Target sequence: MNVVFFDVDGVLNSEKFLCEKHGEFINPKNVANLKMVVDATGAKLVMTSDWRKQVIDKDISKAHVRELIDRLADAGMEVYGATSSGDELRSKYGDYTRACAVKDYVTANSVEGYVILDDMDMDWEAHELDSHWINTENVLVGLSEADARNAISIINK

Starting binder sequence: MSKKTRKEFKRDVKQIKRFIKLIKELSKSKDGNYLEFVAFRVKSFGRKAKKAMNNLKKDYLRELAAA

Predicted starting complex, target first:
Amino acid sequence: MNVVFFDVDGVLNSEKFLCEKHGEFINPKNVANLKMVVDATGAKLVMTSDWRKQVIDKDISKAHVRELIDRLADAGMEVYGATSSGDELRSKYGDYTRACAVKDYVTANSVEGYVILDDMDMDWEAHELDSHWINTENVLVGLSEADARNAISIINK
Amino acid sequence: MSKKTRKEFKRDVKQIKRFIKLIKELSKSKDGNYLEFVAFRVKSFGRKAKKAMNNLKKDYLRELAAA
Repeated sequence: MNVVFFDVDGVLNSEKFLCEKHGEFINPKNVANLKMVVDATGAKLVMTSDWRKQVIDKDISKAHVRELIDRLADAGMEVYGATSSGDELRSKYGDYTRACAVKDYVTANSVEGYVILDDMDMDWEAHELDSHWINTENVLVGLSEADARNAISIINK
Repeated sequence: MSKKTRKEFKRDVKQIKRFIKLIKELSKSKDGNYLEFVAFRVKSFGRKAKKAMNNLKKDYLRELAAA
């Protein structure tokens, strides 16, 4: 299967969006760009975000979780899975990094093409994942249309 | 510190400064649901920042050992 590993903050929202759209958490423009990747590649959505436990548990008592689920659903998308918890990874590897979580998922599953959407360097190079990483712009844009085209290229490589 | 490690440090500090600015702005809300989200963002970013600083510290110590 193809996979998009994604964070939410800095990917499906931006600082500008949050400051201008008080009471909203997820930018539909970023979701549309994520849909472009999914439609072109058939990729499954796998969360690396700290949101992942609340989203997998469908804790809709949290307004931000409800909005994420609803805005993904409006675009015909749903979260397929999530990377393992920090406690679980620390038990296996002696430490937790987001890169370690991605590598663990890829090893345990039949992952073919994949991309990592994250606005921060989470030690990707040390785990040989830097060629899969798209560094999204967290201030103004989040996941851009150009980022989506790059993601499609990385997955189909 | 090498040039590479200094670049990583400056990037991480810049991200922390921007995050603090964001949280100050969002914390002006009086909406409890929104403030709950802000608290979640602080905890999430705090974990990310701690991991980034630990990785930078390891890189620097490795460079010192190699010199």

The target was a HAD family hydrolase from Coprococcus, and the binder was a 67-residue minibinder that met it with two helices. One side of the site offered nonpolar surface at target residues L18, C19, F25 and W51. The other was largely acidic loop, where D7, D9, D50, D119, D121 and D123 lay near R98, M120 and M122. In the starting design, the binder's first helix ran past target E15, L18 and C19, while its second stretched across the site from target F25 to D123. Every structure and binding outcome described here came from computation, not from experiment.

The starting design was the first incumbent, the best design so far against which a mutant was judged. The replacement R11K, in the first helix, ranked about level with it. Binder R11 had formed a salt bridge with target D121, whereas the lysine found no lasting partner, and binder Y34 also lost contact with target H22. The bridge appeared dispensable, at least while the positive charge remained. The incumbent was retained.

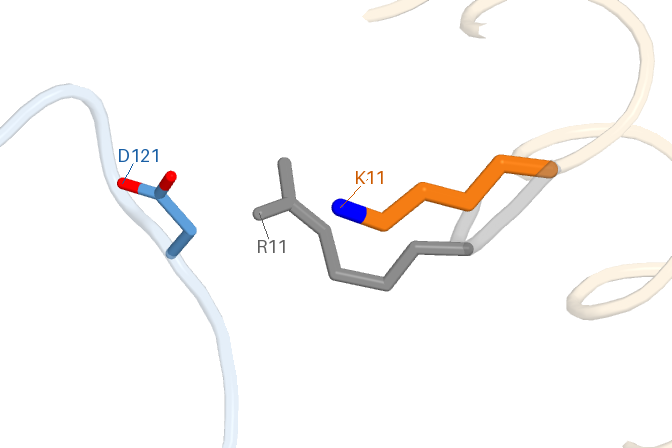
Binder R11K is shown beside target D121, with the old side chain in gray, the new one in orange and the target in blue. The close-ups each come from a single predicted structure, whose polar contacts are dashed; some don't hold up in repeat predictions, and the text doesn't count them.

A mutant combining F40G and K48S, both in the second helix, came out behind in the prediction. Binder F40 had rested against target D50, W51 and Q54, while K48 had paired with target D7 and D119 and lain along M120 and M122. The mutant could not be placed reliably on the target, so its contacts were unknown. Loss of the aromatic ring, loss of the charge and glycine's tendency to loosen a helix were all plausible causes, and the double replacement could not separate them.

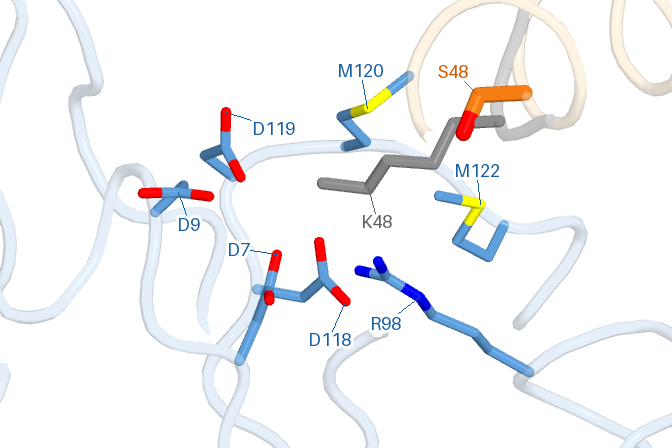
Binder K48S is shown among target D7, D9, R98, D118, D119, M120 and M122.

K51E, a charge reversal in the second helix, ranked far higher than the incumbent. The lysine had made a salt bridge with target D95 and a hydrogen bond to the backbone of Y96. The glutamate instead settled against target T97 and M122 and hydrogen-bonded to the backbone of R98. One turn away, binder K48 gained a salt bridge with target D118 and contact with R98, although binder E8 now lay near the like charge of target D121.

A carboxylate can accept a hydrogen bond from a backbone amide, which lysine cannot, and this may have seated the helix more favorably against the loops. K51E was carried forward.

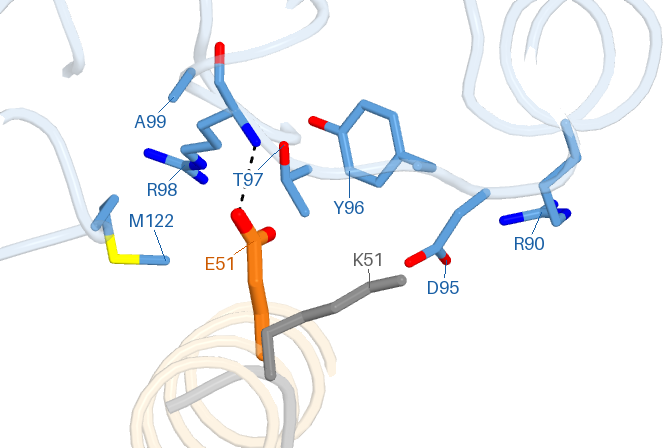
Binder K51E is shown with target D95, Y96, T97, R98 and M122.

At the adjacent position, A52R left the ranking essentially unchanged. The alanine had only grazed target M120, D121 and M122; the arginine leaned on M122 and hydrogen-bonded to the backbone of D121. Elsewhere, binder R18 gained packing against target E15, and binder R11 lost its packing against D121. The gains and the loss may have offset one another, and alanine stayed.

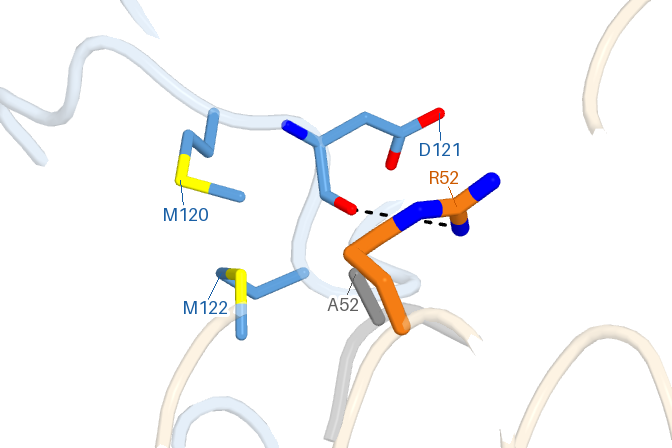
Binder A52R is shown beside target M120, D121 and M122.

Together, N33F and Y34H underperformed in silico by a wide margin. Near the start of the second helix, binder N33 had touched target A63, while Y34 had covered target G23 and F25 and hydrogen-bonded to the backbone of L18. In the mutant, F33 merely brushed L18, and H34 scarcely reached G23 and F25. Binder E25 also left target C19, though binder R18 gained a hydrogen bond to target N138. Histidine was perhaps too short to do the tyrosine's work, but neither replacement was tested alone.

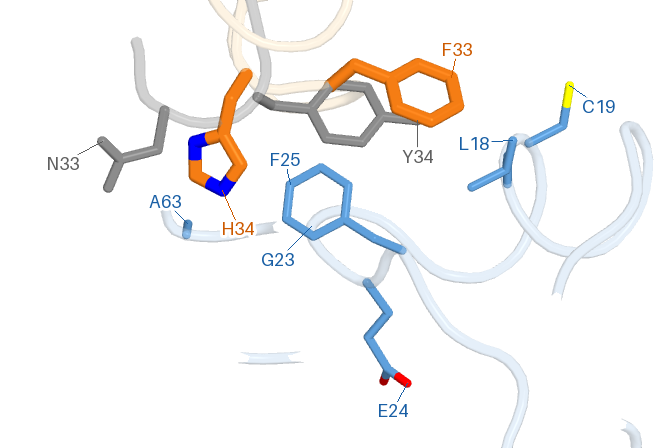
Binder N33F and Y34H are shown with target L18, G23, F25 and A63.

The second-helix mutant A49H ranked neither higher nor lower to any clear degree. Alanine and histidine alike made only glancing contact with target M120, and binder R11 lost its packing against target D121. The larger side chain seemed to be accommodated without adding anything, and it was not kept.

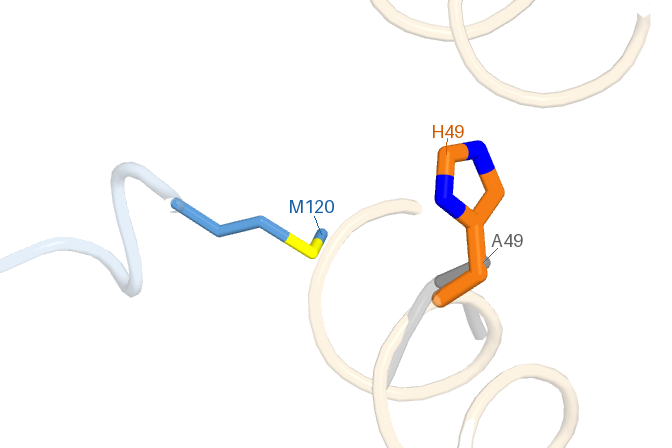
Binder A49H is shown near target M120.

R11F was predicted to impair binding. The arginine's packing and salt bridge with target D121 disappeared, and the phenylalanine formed no persistent contact in their place. Lysine had given up the same bridge without penalty, although in the starting design. The comparison suggested that a flexible, positive side chain suited this acidic neighborhood better than an aromatic ring, even without a fixed partner.

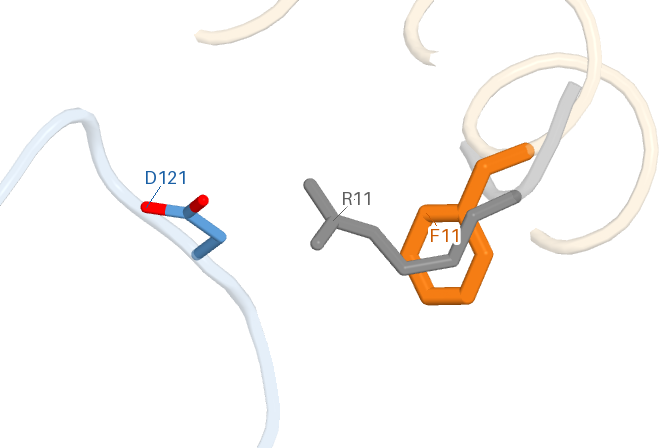
Binder R11F is shown near target D121.

N33D performed on a par with the incumbent in silico and was not adopted. The asparagine had packed against target A63, and the similarly sized aspartate only skimmed it. That contact therefore seemed to matter little, although tolerance of aspartate did not establish whether the earlier phenylalanine had been harmless.

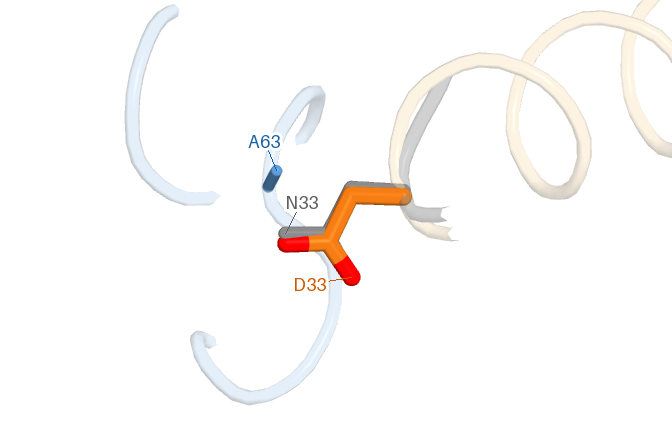
Binder N33D is shown beside target A63.

With K48V, the design ranked lower. The lysine had reached the carboxylates of target D7, D118 and D119 while packing against R98, M120 and M122. Valine preserved the methionine contacts but none of the salt bridges, and binder R18 gained packing against target E15. The attraction of the aspartate cluster apparently outweighed any repulsion between the lysine and target R98. Valine's low helix propensity may have added to the cost.

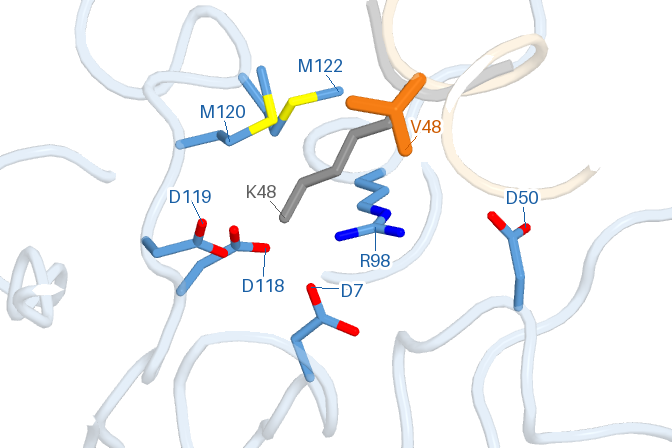
Binder K48V is shown among target D7, R98, D118, D119, M120 and M122.

The second-helix pair E36F and N54M came out far behind in the prediction. Binder E36 had lain against target K62 and formed a salt bridge with it, whereas N54 had made only marginal contact with target D95. No dependable bound arrangement emerged for the mutant. Loss of the pairing with K62 was the more visible liability, but the effect could not be assigned to either replacement.

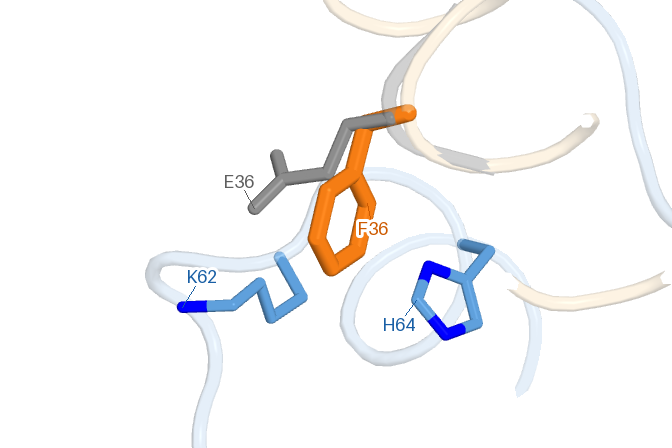
Binder E36F is shown with target K62 and H64.

In the first helix, R18K ranked worse than the incumbent. Both side chains touched target V139, but only arginine formed the salt bridge with target E15. Its longer reach and broad guanidinium group probably made that pairing possible. The same exchange that had been tolerated at binder position 11 thus carried a cost here.

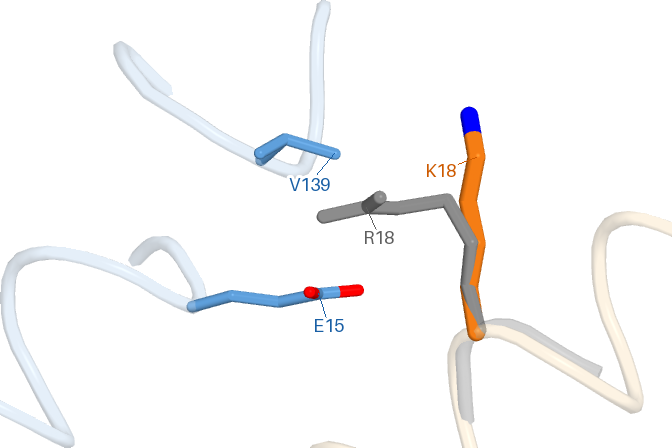
Binder R18K is shown with target E15 and V139.

R41Y, in the second helix, made little difference to predicted binding. The tyrosine gave up the arginine's salt bridge with target D9, but still packed against that residue and also reached target L18. Binder R18 gained packing against target E15, while binder E25 lost it against target C19. Added nonpolar contact may have compensated for the missing charge pair. The incumbent kept its arginine.

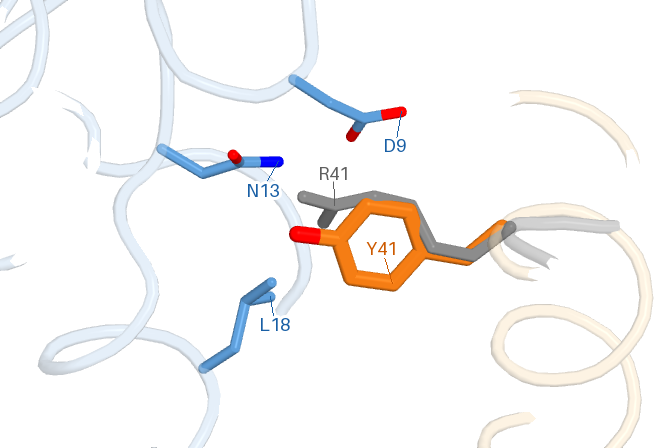
Binder R41Y is shown with target D9, N13 and L18.

Farther along that helix, N55Y underperformed in silico. The asparagine had rested against target D123, and the tyrosine kept that contact while spreading onto T97 and M122. These contacts did not explain the decline. One possibility was that the ring crowded a surface already used by binder E51.

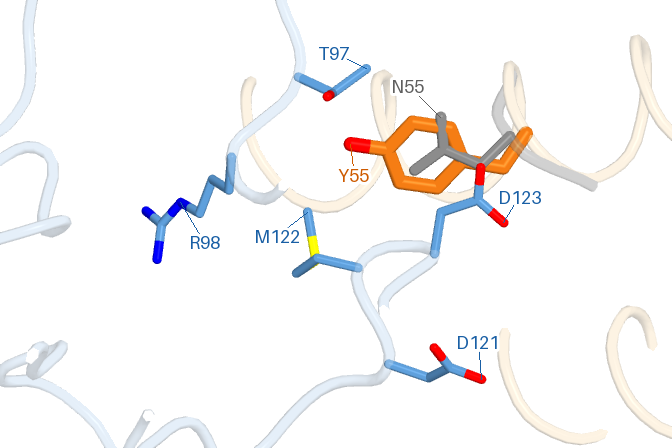
Binder N55Y is shown beside target T97, M122 and D123.

D59R was predicted to improve binding. Late in the second helix, the binder's aspartate had sat close to target D123, placing negative charge against negative charge. Arginine formed a salt bridge with that same residue, and the conversion of a repulsion into an attraction was the likely source of the gain. The new incumbent carried K51E and D59R.

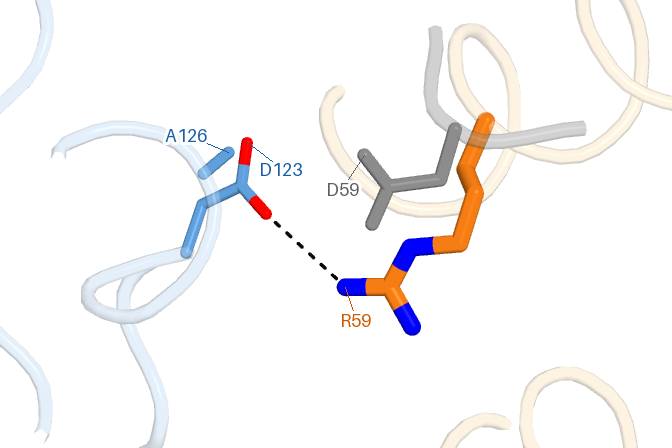
Binder D59R is shown with target D123 and A126.

A charge reversal in the first helix, E25R, ranked about the same as this incumbent. Either side chain packed against target C19, and in the mutant binder Q15 gained a hydrogen bond to the backbone of target D119. With no charged partner in direct contact, position 25 seemed indifferent to the sign of its charge. Glutamate remained.

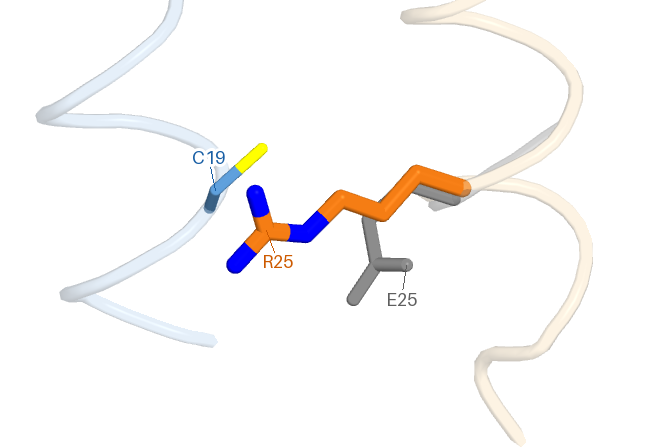
Binder E25R is shown beside target C19.

The mutant N55K came out behind in the prediction. Lysine maintained contact with target D123 and added a salt bridge with target D121, but binder R59 lost its bridge to D123 and binder R11 its packing against D121. The new pairing may have come at the expense of existing ones. Since tyrosine had also ranked lower, position 55 appeared to favor a compact side chain that left room for its neighbors.

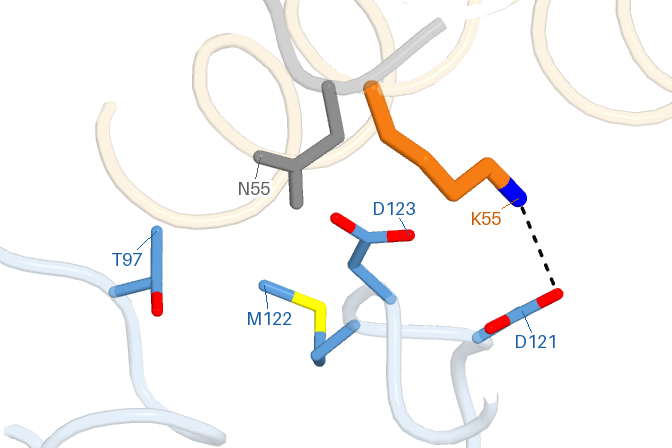
Binder N55K is shown with target T97, D121, M122 and D123.

E8K and D12L, made together in the first helix, outperformed the incumbent in silico. Binder E8 had faced the like charge of target D121, and K8 formed a salt bridge with it. Binder D12 had lacked a stable contact, and L12 only brushed target M120. Around them the interface rearranged: binder R11 moved from D121 to a salt bridge with target E137, and binder Q15 exchanged its packing against M120 for hydrogen bonds to target E137 and the backbone of D119.

The charge reversal offered the most direct explanation, but both replacements removed a carboxylate near an acidic surface, and their contributions were not separated. Both were carried forward.

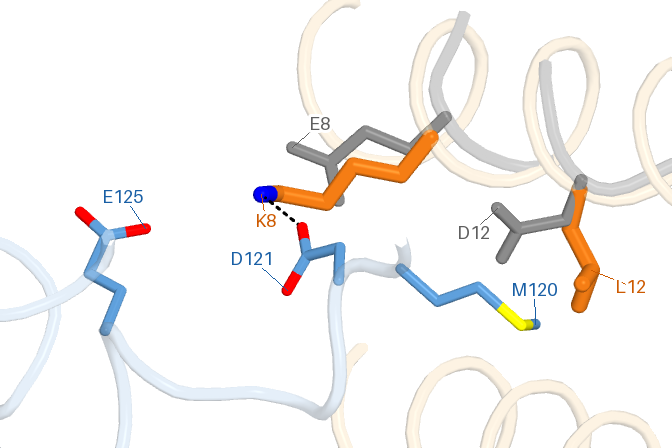
Binder E8K and D12L are shown with target M120, D121 and E125.

R11K, repeated on this background, again ranked level with the incumbent. This time the arginine's partner had been target E137, and the lysine held no steady contact. Binder Q15 lost its contacts with E137 and binder R62 its salt bridge with target D123, while binder Y34 gained contact with target H22. The result supported the inference that positive charge at position 11 mattered more than any particular bridge. Arginine was retained.

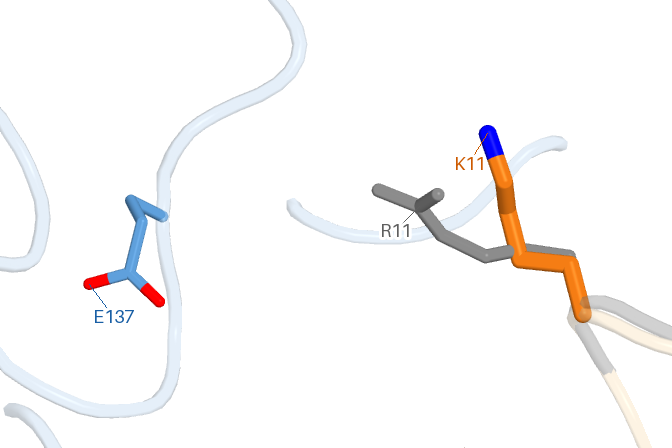
Binder R11K is shown near target E137.

K48Y ranked worse. The tyrosine hydrogen-bonded to target D50 and R98 and packed against them as well as M120 and M122, but the lysine's salt bridges with target D7, D118 and D119 were gone. Also lost were the hydrogen bond from binder Q15 to target E137, the packing of binder A52 against M122, and the bridge from binder R62 to target D123. As with valine, a neutral side chain seemed unable to substitute for a positive charge in the aspartate cluster.

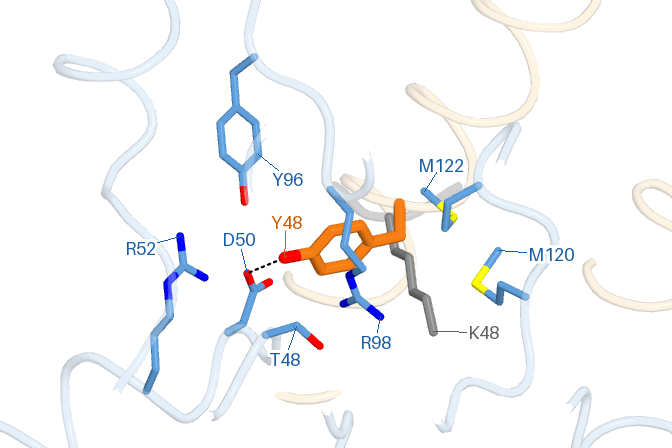
Binder K48Y is shown among target D50, R98, M120 and M122.

The best design overall carried E8K, D12L, K51E and D59R. It ranked far higher than the starting design, and its interface was predicted with confidence.

Final binder sequence: MSKKTRKKFKRLVKQIKRFIKLIKELSKSKDGNYLEFVAFRVKSFGRKAKEAMNNLKKRYLRELAAA

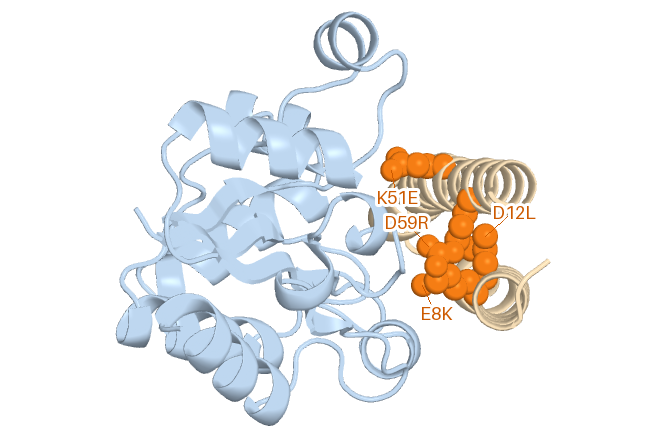
The whole final complex is shown with the target in pale blue, the binder in pale orange and the side chains that differ from the start as orange spheres.

Taken together, the predictions favored positive binder side chains that could reach the target's carboxylates. The clearest cases were lysine at position 48, facing target D7, D118 and D119, and arginine at 18, facing target E15. Arginine was also preferred to aspartate at 59; in the final model it paired with target E125, while binder R62 engaged D123. Lysine at 8, opposite target D121, was favored in combination with leucine at 12, and either arginine or lysine served at 11. The important exception was position 51, where glutamate, bonded to the backbone of target R98, ranked far above lysine.

On the other side of the site, the best model placed binder Y34, F37 and F40 over the surface formed by target L18, F25, W51 and H64, and paired binder E36 with target K62. The predictions favored leaving this group intact, although the evidence for positions 34, 36 and 40 came only from double mutants, and F37 was never varied. Binder positions 25, 33, 41, 49 and 52 each tolerated the single replacement tried there. The rankings argued against acidic side chains facing target D121 or D123, neutral ones at binder position 48, lysine at 18, phenylalanine at 11, and long or bulky side chains in place of asparagine at 55.